Designing a minibinder for dihydroneopterin aldolase

A histidine on a strand of 7,8-dihydroneopterin aldolase, from a Chloroflexota bacterium, marks our target site, near a short helix bearing glutamates and valines. Every structure and outcome here is computed, and nothing has been measured.

The target: MTHAALSVQSIAMTDKIILRGAQFHGKHGVSPEERVVGGRIIVDVTIEYDLARAGASDDLADTISYSDVFKTVRHLVEDTESLLLETLAYKISDALFEKFPIAAATVYVRKQPPPIRGVVESAGVEIHRVRETP

The starting binder, 81 residues long: GIILNIKPSEMDDNLQEFMDKIMELFEEAKKKGDDDFSLKATKKGDKVYQQIKVAGLERVVEYDLKEKKKRTLDPDYLQNQ

Modelled complex:
Amino acid sequence: MTHAALSVQSIAMTDKIILRGAQFHGKHGVSPEERVVGGRIIVDVTIEYDLARAGASDDLADTISYSDVFKTVRHLVEDTESLLLETLAYKISDALFEKFPIAAATVYVRKQPPPIRGVVESAGVEIHRVRETP
Amino acid sequence: GIILNIKPSEMDDNLQEFMDKIMELFEEAKKKGDDDFSLKATKKGDKVYQQIKVAGLERVVEYDLKEKKKRTLDPDYLQNQ
Repeated sequence: MTHAALSVQSIAMTDKIILRGAQFHGKHGVSPEERVVGGRIIVDVTIEYDLARAGASDDLADTISYSDVFKTVRHLVEDTESLLLETLAYKISDALFEKFPIAAATVYVRKQPPPIRGVVESAGVEIHRVRETP
Repeated sequence: GIILNIKPSEMDDNLQEFMDKIMELFEEAKKKGDDDFSLKATKKGDKVYQQIKVAGLERVVEYDLKEKKKRTLDPDYLQNQ
């Protein structure tokens, strides 16, 4: 009874808020030239958040604004610099956990084109993080 | 080479800061004997298009003079216009 029910519930039915294909000009890369010139950075964010309440209430207070998520992402991509996309992805997820009452987030950050001429359409990193419990 | 098809009065603080940094890269390339460098900046309306090649990196960057924002375009954007 309890064993099977816990296994099924733990992996299914999690609602998501998704920001996909957010494009910015950002100065991220290990080479000084790339940080001076900048490039196209594309970010996807998936936030795990129960949407049932907002679906019933039609109240903005019961959900998380993807416009606010977009603005948070934009700030970190456009207004900060990093050597590694890993660092940028972790800064984005940290800001999301700080600003929003979410339990988990997936952040996918990529360069398009990457600084690899003519070989690869894009290159990036994807991280999945769960809020630390006290 | 460097080609600037923009008037001095059209050079805002952001564009000037970028040009200063680009000139630092140019001087570094000159010290190394690296000829892989070009910049062409052309104003069209309220936008400055920056065609940049440096150290194997190739970019077309649009700078909006009104909004003070940059956008990266596909490398062949200006050839397809």

Each step makes one or two swaps in the parent sequence, meaning the best binder so far. Residues belong to the binder unless marked as the target's.

Step 1. Problem: E24A replaces a first-helix glutamate that has no steady target contact. Is the variant predicted to outperform the parent sequence? Solution: Yes, and the swap is kept. A24 makes no steady contact either, but L57 now touches target E33, and R59 hydrogen-bonds to the backbone of target G38. Any benefit is presumably indirect.

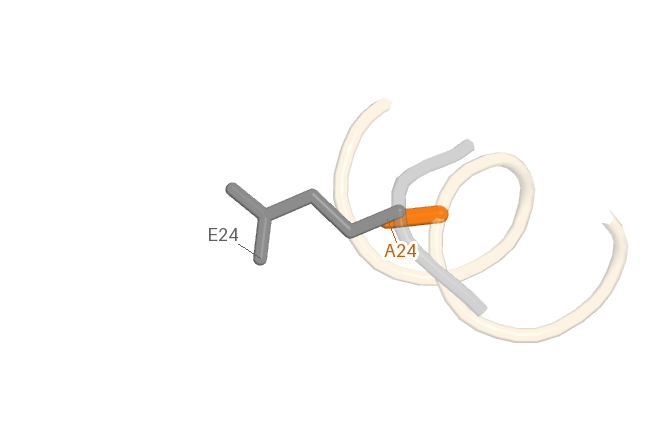
E24A, with no target residue near enough to draw; close-ups show old side chains in gray, new ones in orange and target residues in blue. Here and below, any dashes link polar atoms that lie close in one sampled model; some don't hold up in repeat predictions, and the text doesn't count them.

Step 2. Problem: V54Y and L57I alter two strand residues that rest against target E33, with L57 also touching target V37. Does the variant lose predicted affinity? Solution: Yes, so both swaps are dropped. Y54 reaches target E33 and V37, but I57 leaves them for target P115, and A55 loses target E33. The first helix's new contacts with target V36 apparently cannot compensate.

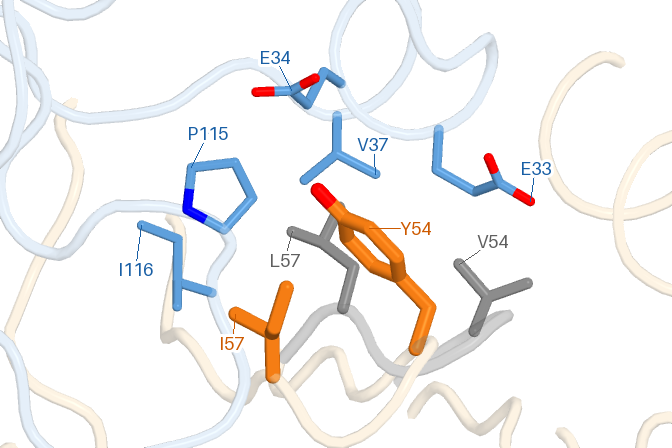
V54Y and L57I with target E33, E34, V37, P115 and I116.

Step 3. Problem: L57H replaces that same leucine, and T72Y replaces a fifth-strand threonine hydrogen-bonded to target H25 and the backbone of target G39 and R40. Would the modelled grip loosen? Solution: Yes, sharply, and neither swap stays. The binder shifts, with H57 against target E33 and E34, and Y72 against target H25, K27 and V37. Losing the bonds to target G39 and R40 may outweigh the tyrosine's new ones.

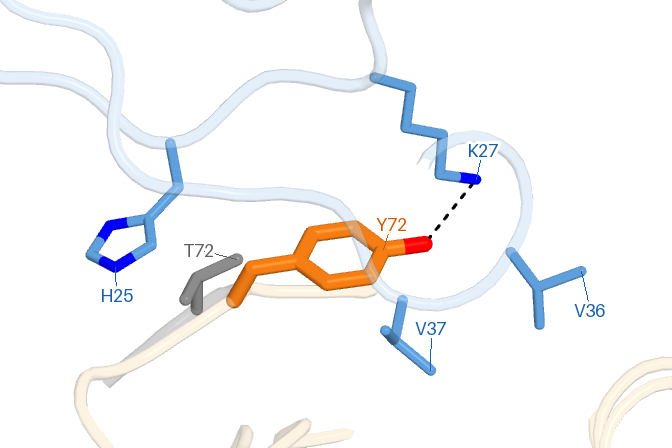
T72Y with target H25, K27, V36 and V37, the old binder overlaid on the new pose.

Step 4. Problem: L57R puts a charge where leucine touches target E33 and V37, while K69E reverses a fifth-strand charge paired with target E78. Does this raise predicted binding? Solution: It doesn't; it lowers it greatly, and the pair is discarded. No reliable pose emerges. Lost greasy packing and repulsion from target E78 are both plausible causes.

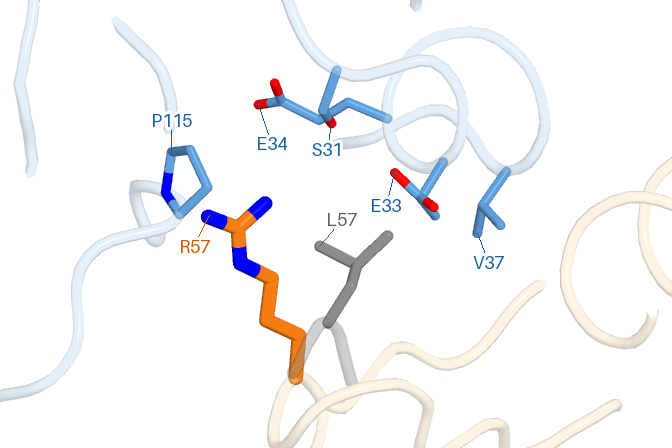
L57R, overlaid on the parent's pose, with target S31, E33, E34, V37 and P115.

Step 5. Problem: I52Q and L57E change two strand residues that both touch target V37. What affinity change is expected? Solution: A large decrease, so the parent sequence stands. The model cannot place this binder confidently. Polar groups probably make poor cover for a valine, and E57 could also repel the target's nearby glutamates.

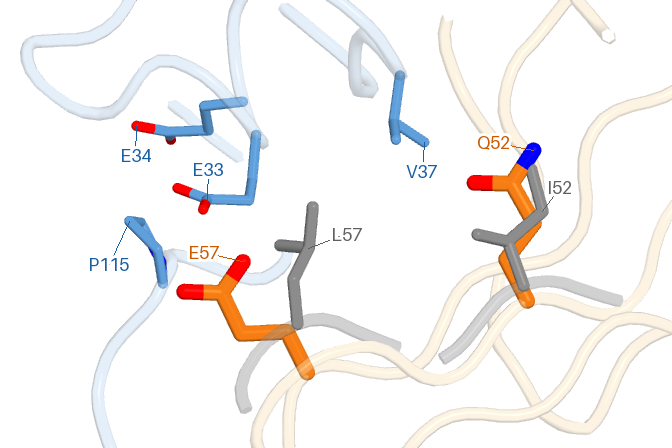
I52Q and L57E, overlaid on the parent's pose, with target E33, E34, V37 and P115.

Step 6. Problem: K21E and L25M sit in the first helix, where K21 lies near the like-charged target K27 and L25 leans on target E33 and V36. Is predicted binding left intact? Solution: No, it is badly impaired, and both swaps go. Reversing the charge looks attractive on paper, but without a trustworthy pose there are no contacts to explain the loss.

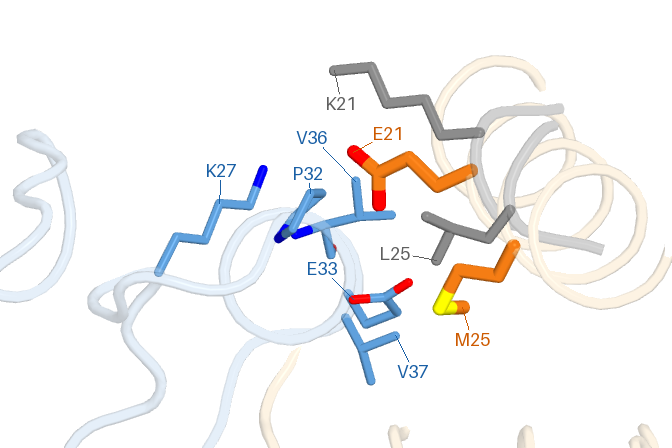
K21E and L25M, overlaid on the parent's pose, with target K27, P32, E33, V36 and V37.

Step 7. Problem: F18M changes a first-helix ring touching target V37, and A55I enlarges a loop residue touching target E33. Is this variant predicted to beat the parent sequence? Solution: No, it underperforms and is set aside. Both residues keep their partners, while K70 comes near the like-charged target K27. That repulsion, or the missing ring, might account for the decline.

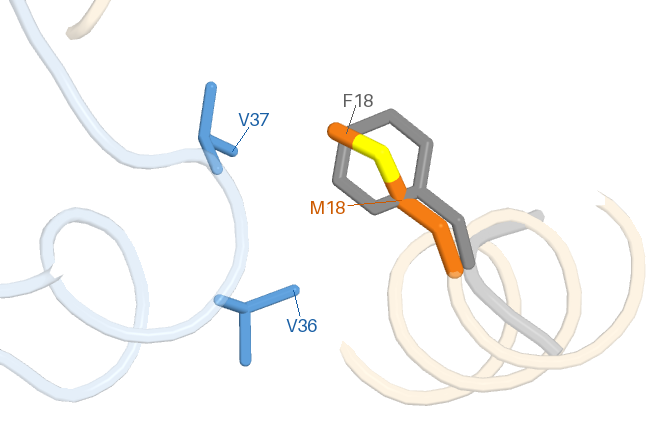
F18M with target V36 and V37.

Step 8. Problem: I52W and R59Y replace two strand residues against target V37, one of which, R59, also bonds to the backbone of target G38. Is affinity expected to fall? Solution: Yes, steeply, and neither is retained. The pose becomes uncertain. Two bulky rings may crowd the valine, and tyrosine may be unable to reproduce the arginine's bond.

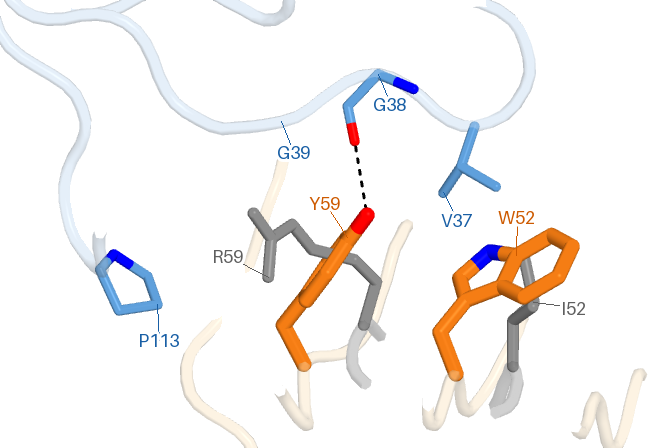
I52W and R59Y with target V37, G38, G39 and P113.

Step 9. Problem: K69R and K70F change neighboring lysines, the first salt-bridged to target E78 and the second lying against target H25. Would the predicted grip weaken? Solution: No, it would tighten, and both swaps join the parent sequence. R69 keeps the bridge and packs against target R74 despite their like charges. F70 stays against target H25, and I22 gains target V37. Arginine's flat tip and phenylalanine's ring may both pack better than lysine, though the credit cannot be divided.

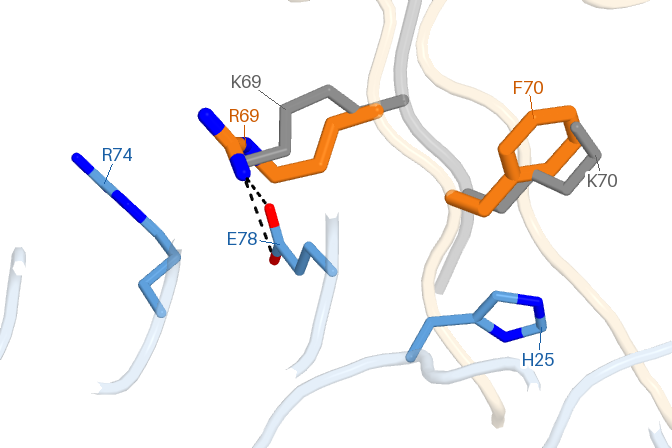
K69R and K70F with target H25, R74 and E78.

Step 10. Problem: R59Y, now alone, replaces the fourth-strand arginine that touches target V37 and bonds to target G38. Does it raise computed binding? Solution: It doesn't; binding falls a long way, and R59 stays. Y59 still touches target V37, but the hydrogen bond disappears and L57 trades target E33 and V37 for P115. The arginine seems to secure both the backbone bond and its neighbor's packing.

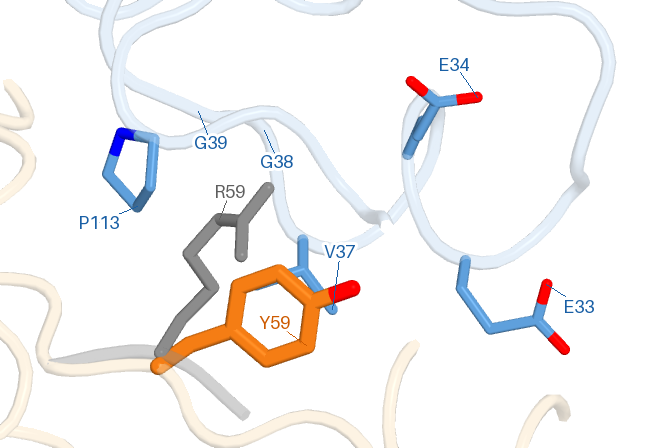
R59Y with target E33, E34, V37, G38, G39 and P113.

Step 11. Problem: G56V alters a loop glycine with no steady contact, and R69E replaces the arginine touching target R74 and E78. What happens to expected affinity? Solution: It decreases, so both are dropped. V56 finds target P115 and R117, but E69 has no steady partner, and R59 loses its bond to target G38. The lost salt bridge and hydrogen bond probably outweigh the added packing.

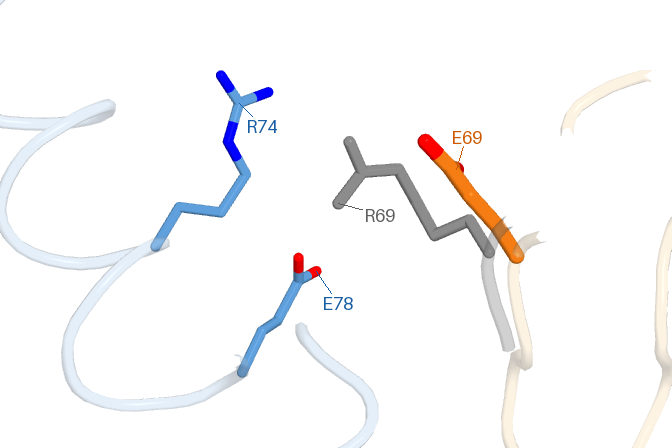
R69E with target R74 and E78.

Step 12. Problem: L25D and V54L change two residues against target E33, with L25 also covering target V36. Does modelled binding survive intact? Solution: No, it suffers heavily, and the parent sequence is unchanged. L54 keeps its contact, but D25 hardly reaches either partner, and I22 loses target V37. A short acid is probably ill suited to a spot between a glutamate and a valine.

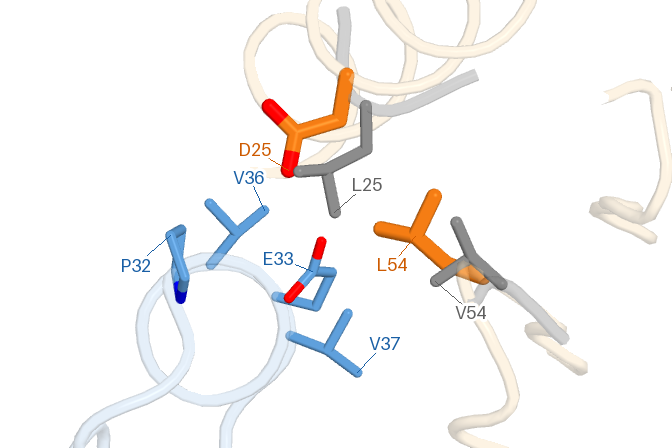
L25D and V54L with target P32, E33, V36 and V37.

Step 13. Problem: F70N replaces the ring against target H25, and D74E lengthens a loop acid salt-bridged to target R40. Should the variant outperform the parent sequence? Solution: No, it is predicted to underperform and is not kept. Both contacts persist, although I22 slips off target V37. Asparagine may offer the histidine less surface, but the longer acid could also contribute.

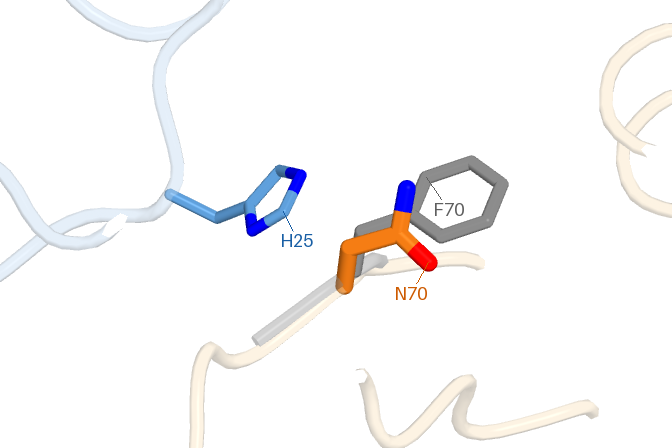
F70N with target H25.

Step 14. Problem: R59G and R69S remove two arginines, one engaging target V37 and G38, the other target R74 and E78. Is predicted affinity lost? Solution: Yes, a great deal, so both arginines remain. The binder shifts, G59 only grazes target H25 and V37, and S69 holds nothing steadily. These small residues presumably lack the reach to replace either interaction.

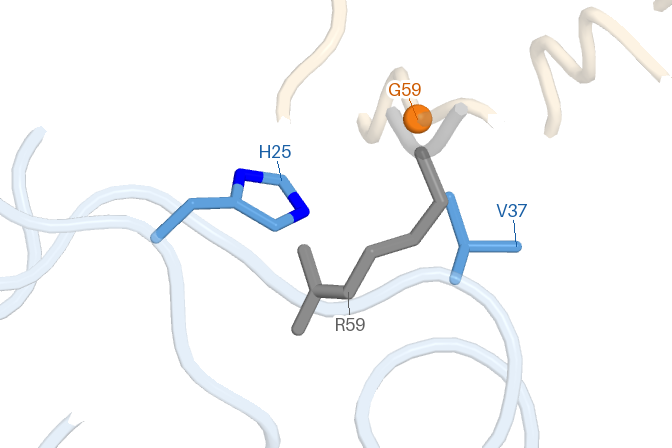
R59G with target H25 and V37, the old binder overlaid on the new pose.

Step 15. Problem: T72I changes the threonine bonded to target H25, G39 and R40. Would the computed grip slacken? Solution: Yes, severely, and T72 stays. No dependable pose is found. Isoleucine branches like threonine but is larger and lacks the hydroxyl. Together with step 3, this suggests the spot needs a small hydrogen-bonding side chain.

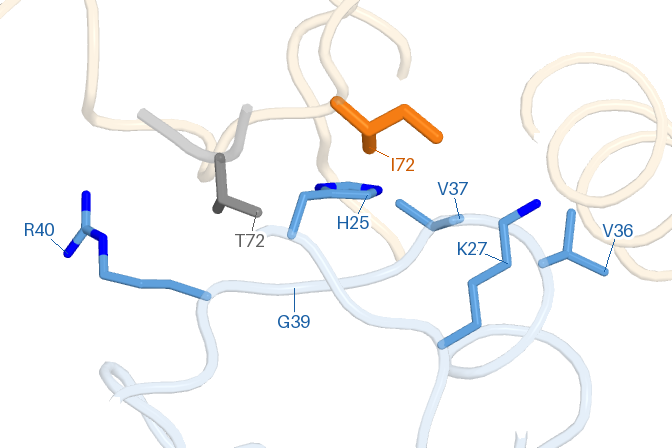
T72I, overlaid on the parent's pose, with target H25, K27, V36, V37, G39 and R40.

Step 16. Problem: V61Y and F70L change residues on adjacent strands that both touch target H25. Does the pair raise predicted binding? Solution: It doesn't; it lowers it drastically and is discarded. The model settles on no convincing arrangement. Tyrosine may overfill the valine's space, or leucine may cover the histidine less well than a ring.

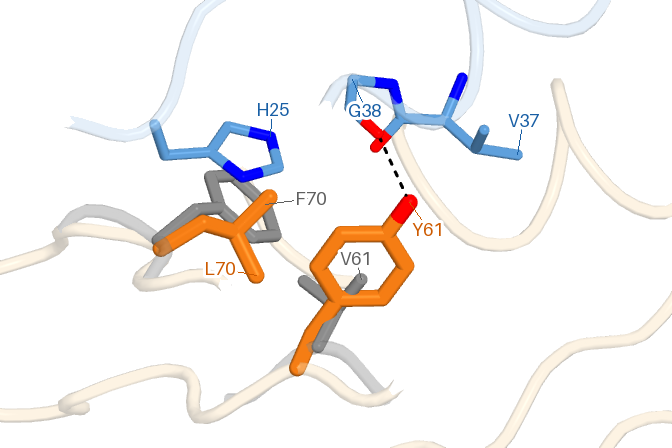
V61Y and F70L with target H25, V37 and G38.

Step 17. Problem: F18Y adds a hydroxyl to the ring touching target V37, and P75L replaces a loop proline with no steady contact. What affinity change is expected? Solution: An increase, and both swaps are kept. Y18 still packs against target V37 and now hydrogen-bonds to its backbone, while L75 has no steady partner. The new bond is the likelier explanation, though neither swap is tested alone.

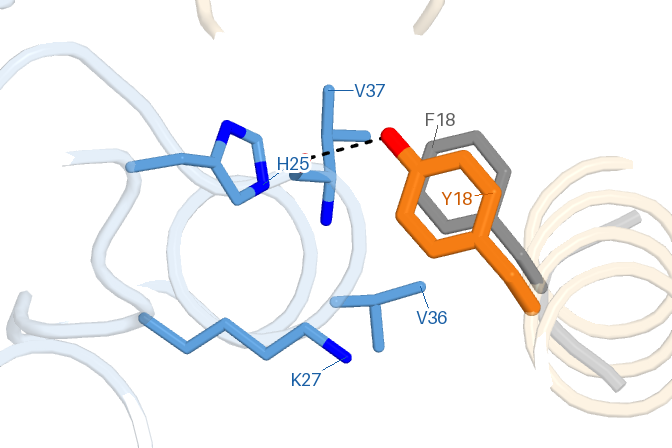
F18Y with target H25, K27, V36 and V37.

The best design overall carries F18Y, E24A, K69R, K70F and P75L. It has a confidently modelled interface and is predicted to bind far better than the starting binder.

Its sequence: GIILNIKPSEMDDNLQEYMDKIMALFEEAKKKGDDDFSLKATKKGDKVYQQIKVAGLERVVEYDLKEKRFRTLDLDYLQNQ

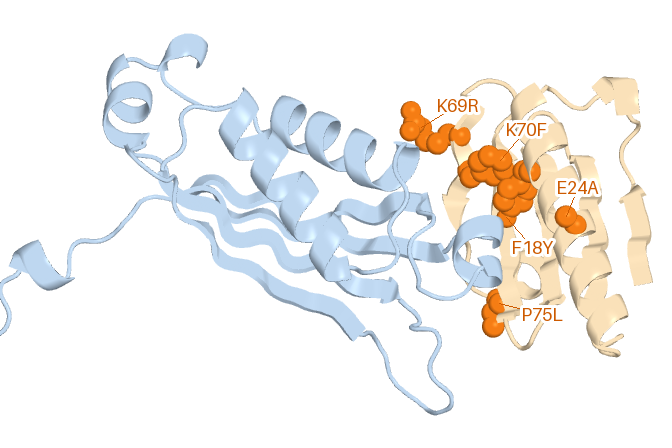
The final complex, with the target in pale blue, the binder in pale orange and side chains that differ from the start as orange spheres.

So what does this target want? The predictions favor greasy cover for the target's E33, V36 and V37, supplied by Y18, I22, L25, I52, V54, A55 and L57, and for target H25, supplied by V61 and F70. They also favor well-placed hydrogen bonds: tyrosine at 18 to the backbone of target V37, arginine at 59 to that of target G38, and threonine at 72 to target H25, G39 and R40. At the edges, the preferred design pairs R69 with target E78 and D74 with target R40.

The clearest predicted warnings, each from a single swap, are against tyrosine at 59 and isoleucine at 72. Paired swaps suggest, less firmly, avoiding polar or charged residues at 25, 52 and 57, large rings at 52 and 61, and an acid at 69.